Redesigning a minibinder against a Sphingomonas KTSC domain-containing protein

The target is a KTSC domain-containing protein from Sphingomonas.

Target sequence: MRPKRLNSSIIDRVVFDDDAQTLLISFKQSGRYLYSGVPRAIYDALGKAASAGTYFNQCIKGQFPCRPERRRHRPGG

Starting minibinder: GRRTYRRIRNLQRDLRRLRRQLRRAIRRVRRSGGSAEDIARLRSLLSTRNSLATSLDALPEEYPDDEEKLEWAMFNIYLDAGYVQDQADEFQ

Computed backbone of the complex, before any changes:
Amino acid sequence: MRPKRLNSSIIDRVVFDDDAQTLLISFKQSGRYLYSGVPRAIYDALGKAASAGTYFNQCIKGQFPCRPERRRHRPGG
Amino acid sequence: GRRTYRRIRNLQRDLRRLRRQLRRAIRRVRRSGGSAEDIARLRSLLSTRNSLATSLDALPEEYPDDEEKLEWAMFNIYLDAGYVQDQADEFQ
Repeated sequence: MRPKRLNSSIIDRVVFDDDAQTLLISFKQSGRYLYSGVPRAIYDALGKAASAGTYFNQCIKGQFPCRPERRRHRPGG
Repeated sequence: GRRTYRRIRNLQRDLRRLRRQLRRAIRRVRRSGGSAEDIARLRSLLSTRNSLATSLDALPEEYPDDEEKLEWAMFNIYLDAGYVQDQADEFQ
């Protein structure tokens, strides 16, 4: 589970957890948001997209539940 | 909180920069004899940017006592602004 940097004006990096089916998105100016119920195929397509920002907008935004994520809890991080 | 209002101010600044970027792109495409389709796309992006800026400016008054709703509304505008920014960058 390794961070991946993307070609986008607002997305800094993403971390996918296949076991949890979660996509953690770090936004450049808005913090981190955890998207739940994200299939691996969506993560793979995001990584292959010519524009990650466009793919996010069309295929992820509003399609999966998300919540703000904070790094104050340090068991894994 | 103060973080959300700081992010609102930062996004307002980014949207003003995006407005200038889009206006410059329209002039550039017109001067180079670019297609009417490209100009229409840029004008549509500018119109969307203008709507986002109007919505963003109204947020503190819409949610004066509900910071959670303010933060979510600001986040959604930020996402939409990022999309407009990405599309505008194709004309750089």

Every structure and every change in binding we discuss is predicted by computation, not measured.

Mutant 1. Modeling suggests that, upon Leu79Met, the binder loses much of its affinity for the target. Leu79, on the binder's third helix, rests against the target's Phe27, Phe56 and Lys61. With methionine, the complex cannot be reliably modeled. Both residues are hydrophobic, so shape probably matters here, and methionine is longer and more flexible.

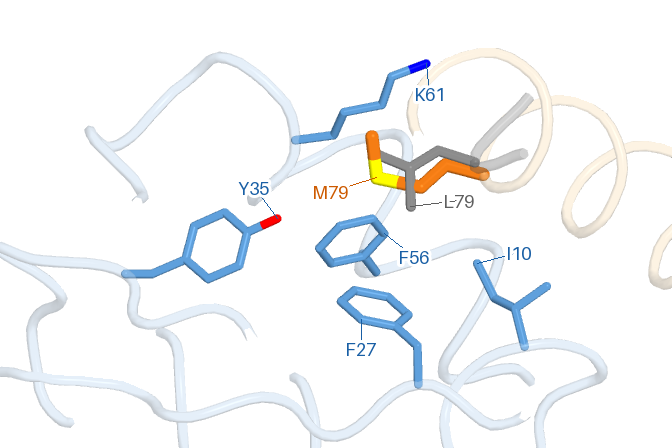
Leu79Met, with the old side chain gray, the new one orange, and the target's Ile10, Phe27, Phe56 and Lys61 blue. Throughout, dashed lines are the polar contacts of just the one model drawn; the text goes by what most predictions agree on, which may be fewer bonds.

Mutant 2. Predicted binding after Met74His is improved. Met74, also on helix 3, has no lasting contact with the target, while histidine brushes the target's Gln29 and Ser30. A polar ring may suit that polar edge, though so faint a contact explains little. We carry His74 forward in the running best.

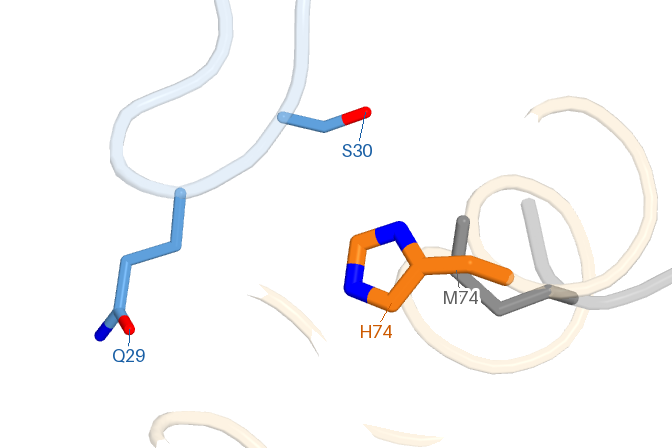
Met74His beside the target's Gln29 and Ser30.

Mutant 3. Upon Ala25Met/Phe75His/Leu79Val, the complex is predicted to form far more readily. Position 25, on helix 1, stays clear of the target. His75 keeps phenylalanine's contacts with the target's Phe27 and Tyr33, and its ring nitrogens allow a new hydrogen bond to Ser30. Val79 keeps leucine's partners and adds the target's Ile10. We cannot divide the credit, and all three replacements enter the running best.

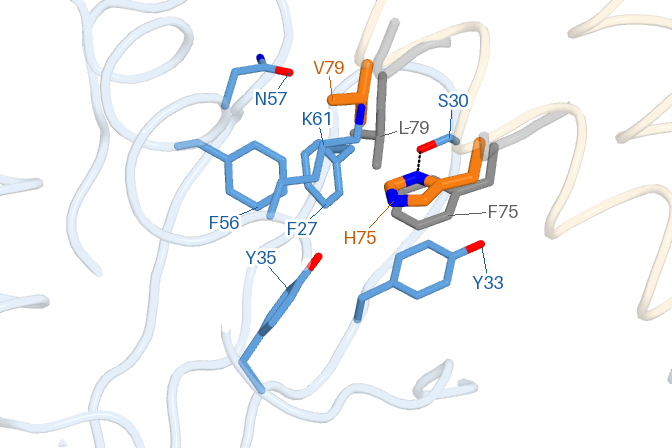
Leu79Val and Phe75His among the target's Phe27, Ser30, Tyr33, Phe56 and Lys61.

Mutant 4. With Arg3Trp/Arg7Lys/Asp80Asn, modeling points to a large loss of affinity. On helix 1, Trp3 removes a positive charge near the target's Arg74. But Lys7 gives up arginine's hydrogen bonds to the backbone of the target's Gln29 and Ser30, and approaches the like-charged Arg71. Asn80 trades a salt bridge with the target's Lys61 for a hydrogen bond, and the binder's Glu71 loses its own salt bridge. Several losses may be adding up.

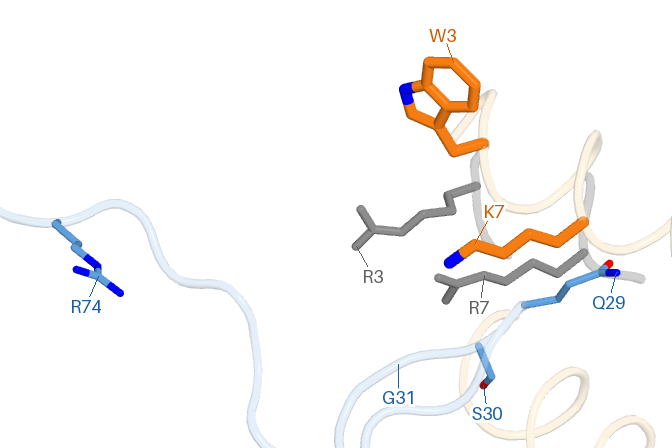
Arg7Lys and Arg3Trp with the target's Gln29, Ser30, Gly31 and Arg74.

Mutant 5. Binding after Glu71Thr is reduced, according to the prediction. Glu71, on helix 3, forms a salt bridge with the target's Arg70; short, neutral threonine only grazes Tyr33. The binder's Trp72 gains contact with the target's Pro68, and its Tyr78 bonds to the backbone of Lys28, but these apparently cannot replace the charge pair.

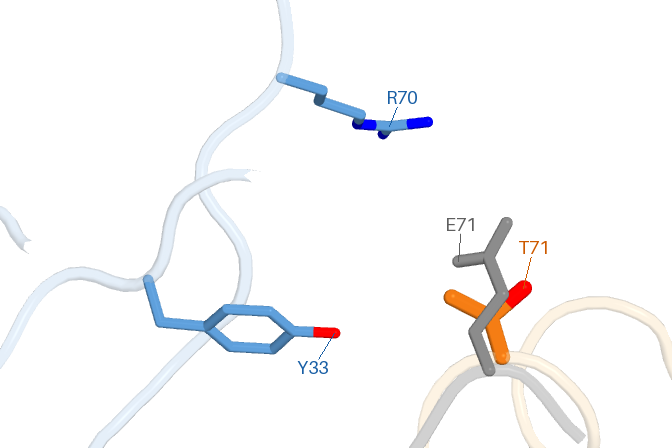
Glu71Thr near the target's Tyr33 and Arg70.

Mutant 6. Upon His75Pro/Val79Leu, the modeled complex forms much less readily, and no dependable arrangement emerges. Both positions normally meet the target's Phe27. Leucine was tolerated in the starting design, so proline is the likelier cause: it removes the ring that bonds to the target's Ser30, and it tends to break helices.

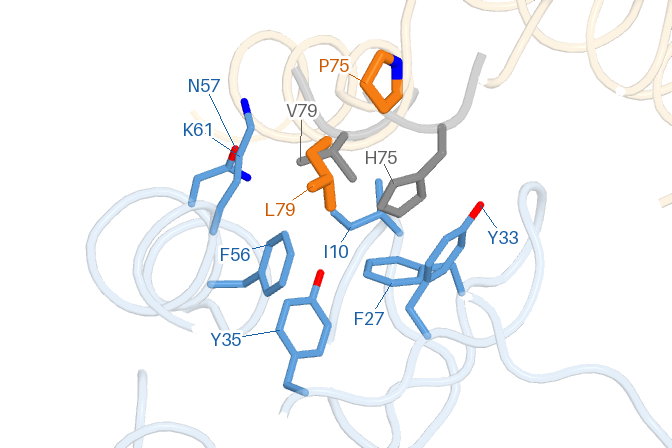
Val79Leu and His75Pro, laid onto the earlier design's pose, with the target's Phe27, Tyr33, Phe56 and Lys61.

Mutant 7. Modeling suggests that Tyr83Asp costs the binder a great deal of affinity. Tyr83, further along helix 3, lies across Thr54 and Asn57 on a target helix. Aspartate retains only Asn57. These target residues are polar, yet they seem to prefer a broad ring to a small, charged group.

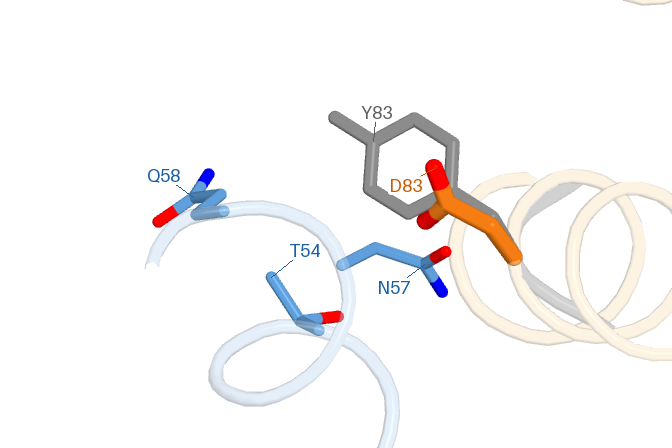
Tyr83Asp facing the target's Thr54, Asn57 and Gln58.

Mutant 8. Predicted binding after Arg3Gln is essentially unchanged. Glutamine removes the like-charge pairing with the target's Arg74 and makes no lasting contact of its own. Any repulsion at this edge is probably weak, and the running best keeps Arg3.

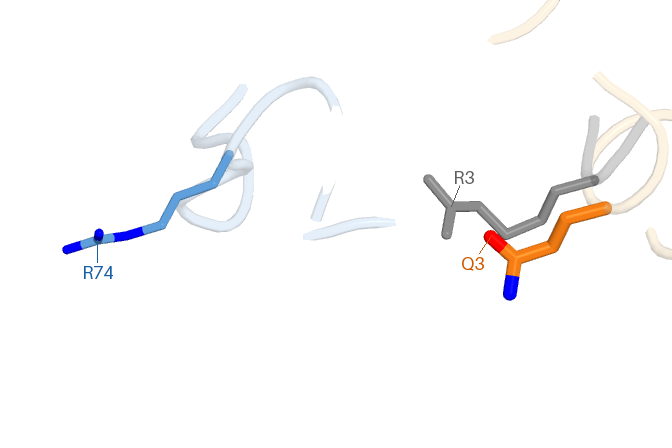
Arg3Gln near the target's Arg74.

Mutant 9. Upon Val79Ile/Tyr83Ile/Gln87Thr, the complex is expected to form far less readily. Ile79 touches the same target residues as valine. Ile83 keeps the target's Asn57 but exchanges Thr54 for Gly53, and Thr87 loses glutamine's faint touch on Thr54. Losing the ring at 83 is a plausible cause, given mutant 7, but it is not isolated here.

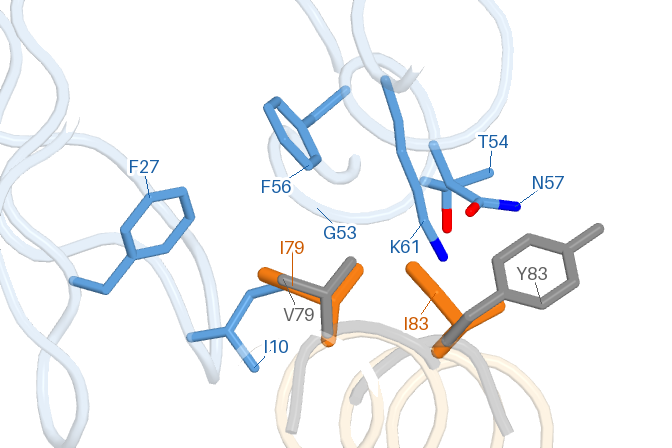
Val79Ile and Tyr83Ile with the target's Ile10, Phe27, Gly53, Thr54, Phe56 and Asn57.

Mutant 10. Modeling indicates that, upon Arg3Lys/Tyr78Ile/Asp86Gly, affinity falls sharply. The binder can no longer be placed with any certainty. Lys3 conserves the charge, but the helix 3 replacements are drastic. Tyr78 nestles among the target's Ile10, Phe27, Gln29 and Ser30 and hydrogen-bonds to the backbone of Ile10 and Gln29; isoleucine has neither ring nor hydroxyl. Glycine removes Asp86's bond to the target's Ser9 and may loosen the helix. Either could be responsible.

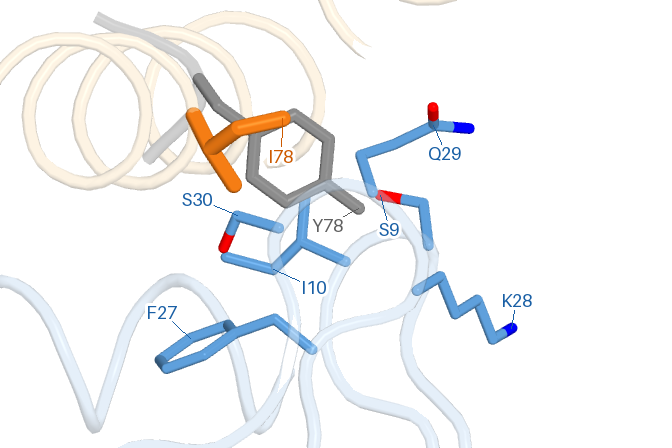
Tyr78Ile among the target's Ile10, Phe27, Gln29 and Ser30.

Mutant 11. Computed binding after Val79Trp is greatly reduced, again without a trustworthy model of the complex. Valine fits among the target's Ile10, Phe27, Phe56 and Lys61, where tryptophan is probably too bulky. Recalling methionine, we can infer a pocket that favors compact, branched side chains.

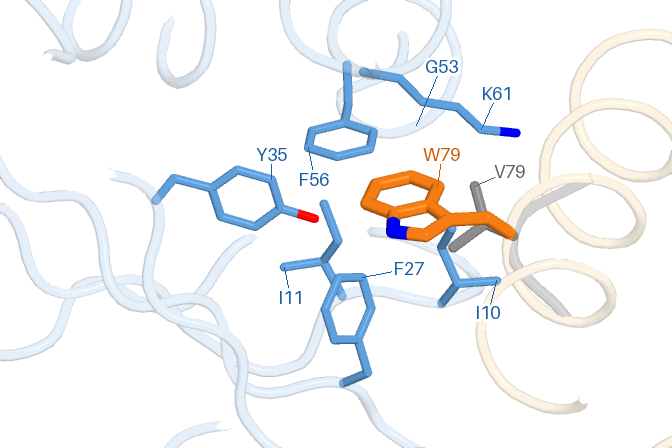
Val79Trp with the target's Ile10, Phe27, Phe56 and Lys61.

Mutant 12. Upon Arg7Tyr/Asp80Thr, the complex is predicted to form more readily. Tyr7 loses arginine's backbone hydrogen bonds but still covers the target's Gln29 and Ser30. Thr80 replaces the salt bridge to the target's Lys61 with a hydrogen bond. Elsewhere, the binder's Asn10 now bonds to Gln29, its Val79 backbone bonds to Asn57, and its Tyr83 reaches Gln58. The pair may let the binder seat more closely, and both join the running best.

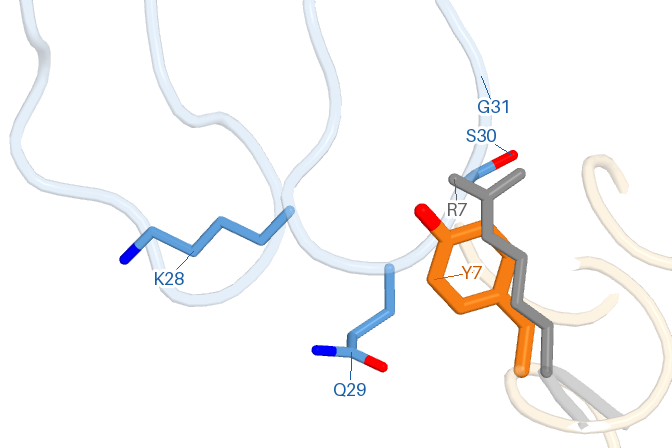
Arg7Tyr beside the target's Lys28, Gln29, Ser30 and Gly31.

Mutant 13. Modeling suggests that, upon Tyr83Asp in this newer background, the binder loses affinity. Aspartate hydrogen-bonds to the target's Thr54, but the binder's Asp86 loses its bond to that same residue, and the ring's coverage of Thr54, Asn57 and Gln58 is gone. The penalty is milder than in mutant 7, yet the ring is still favored.

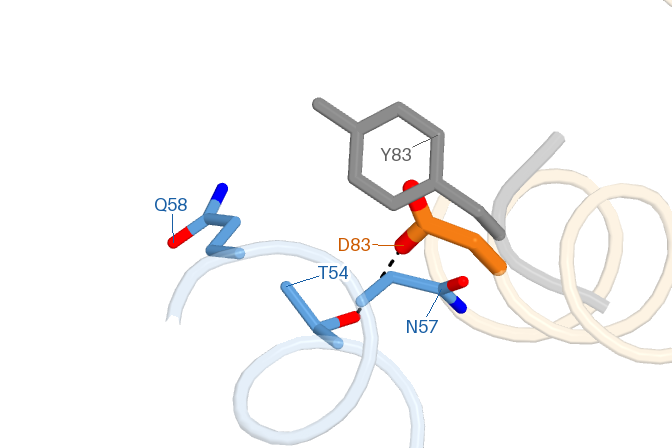
Tyr83Asp with the target's Thr54, Asn57 and Gln58.

Mutant 14. Binding after His74Phe is predicted to weaken. Histidine skims the target's Gln29 and Ser30, phenylalanine only Gln29. These light contacts say little, but histidine now outperforms two nonpolar residues here, which suggests that polarity helps.

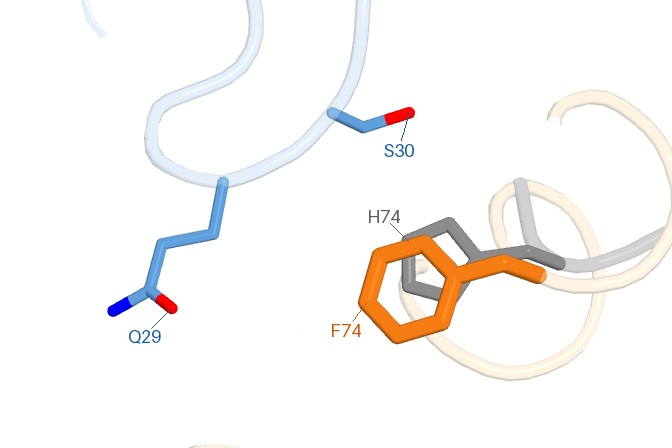
His74Phe next to the target's Gln29 and Ser30.

Mutant 15. Upon Tyr7Phe, the modeled complex forms about as readily. Phenylalanine lies against the target's Gln29 and Ser30 just as tyrosine does, so the hydroxyl appears dispensable. The running best retains Tyr7.

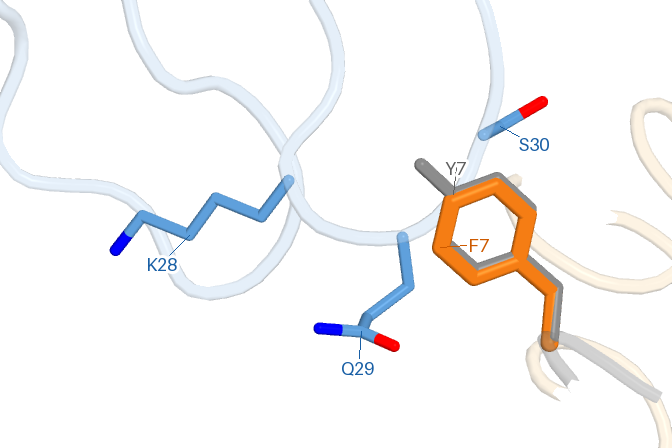
Tyr7Phe against the target's Lys28, Gln29 and Ser30.

Mutant 16. With Tyr7Leu, modeling suggests a steep drop in affinity, and the binder finds no convincing position. Hydrophobicity alone seems insufficient over the target's Gln29 and Ser30. Tyrosine, phenylalanine and the original arginine all offer a flat group with some reach, which leucine lacks.

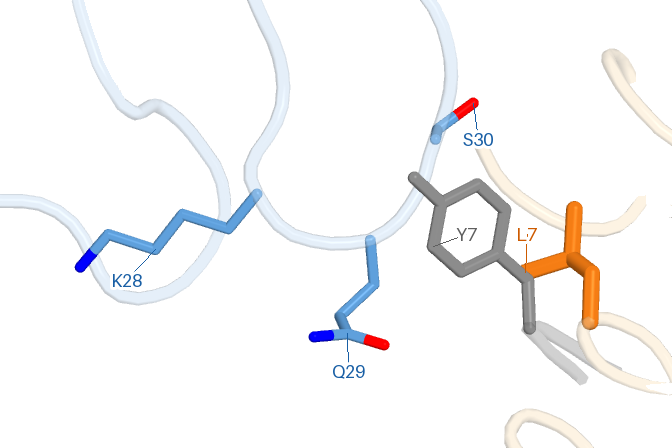
Tyr7Leu, laid onto the earlier design's pose, with the target's Lys28, Gln29 and Ser30.

Mutant 17. Predicted binding after Tyr7Arg/His75Phe/Thr80Asp is much reduced. All three restore starting residues. Asp80 regains its salt bridge with the target's Lys61, but Arg7 touches only Ser30, and Phe75 cannot hydrogen-bond to it. The binder's Asn10 loses Gln29, and its Val79 loses Phe27 and Asn57, despite some new contacts elsewhere. This mutant differs from mutant 3 only at position 75, and the drop exceeds the gain in mutant 12, suggesting that His75 itself matters.

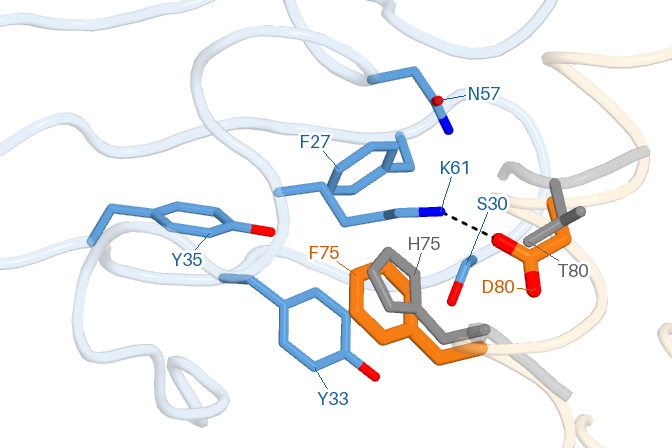
His75Phe and Thr80Asp with the target's Phe27, Ser30, Tyr33, Asn57 and Lys61.

Mutant 18. Upon Glu67Gln, the complex is expected to form about as readily. Neither residue at this helix 3 position keeps contact with the target, so the charge seems unimportant, and Glu67 stays.

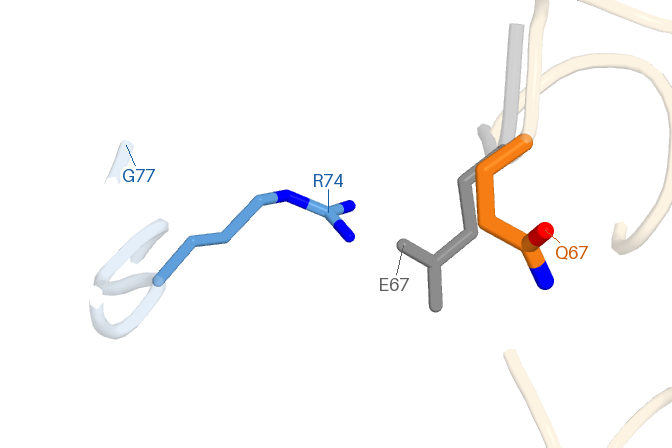
Glu67Gln with the target's Arg74 and Gly77.

The best design overall is therefore mutant 12, which carries Arg7Tyr/Ala25Met/Met74His/Phe75His/Leu79Val/Asp80Thr. Its interface is modeled with confidence, and it is predicted to bind far better than the start.

Final minibinder: GRRTYRYIRNLQRDLRRLRRQLRRMIRRVRRSGGSAEDIARLRSLLSTRNSLATSLDALPEEYPDDEEKLEWAHHNIYVTAGYVQDQADEFQ

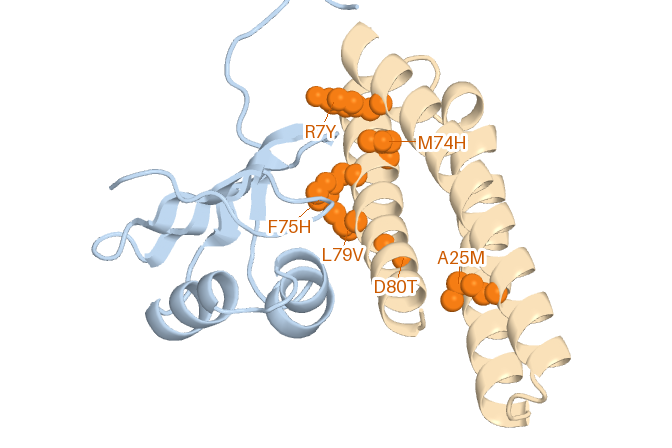
The whole final complex, with the target pale blue, the binder pale orange, and side chains that differ from the start as orange spheres.

So what does this target want? The predictions favor an interface carried by the binder's third helix. At its center, a compact, branched hydrophobic residue at 79 meets the target's Ile10, Phe27 and Phe56. Rings surround it: His75 with its bond to the target's Ser30, Tyr83 over Thr54, Asn57 and Gln58, and probably Tyr78 and Trp72, though the former was changed only in combination and the latter never. Helix 1 contributes an aromatic ring at 7, over the target's Gln29 and Ser30.

Around this core, the predictions favor glutamate at 71 opposite the target's Arg70 and histidine at 74. Thr80 and Asp86 supply hydrogen bonds, although neither is tested alone, and the charges at 3 and 67 matter little. The choices to avoid are long or bulky side chains at 79, leucine at 7, aspartate at 83 and, most likely, proline or glycine within the binding helix.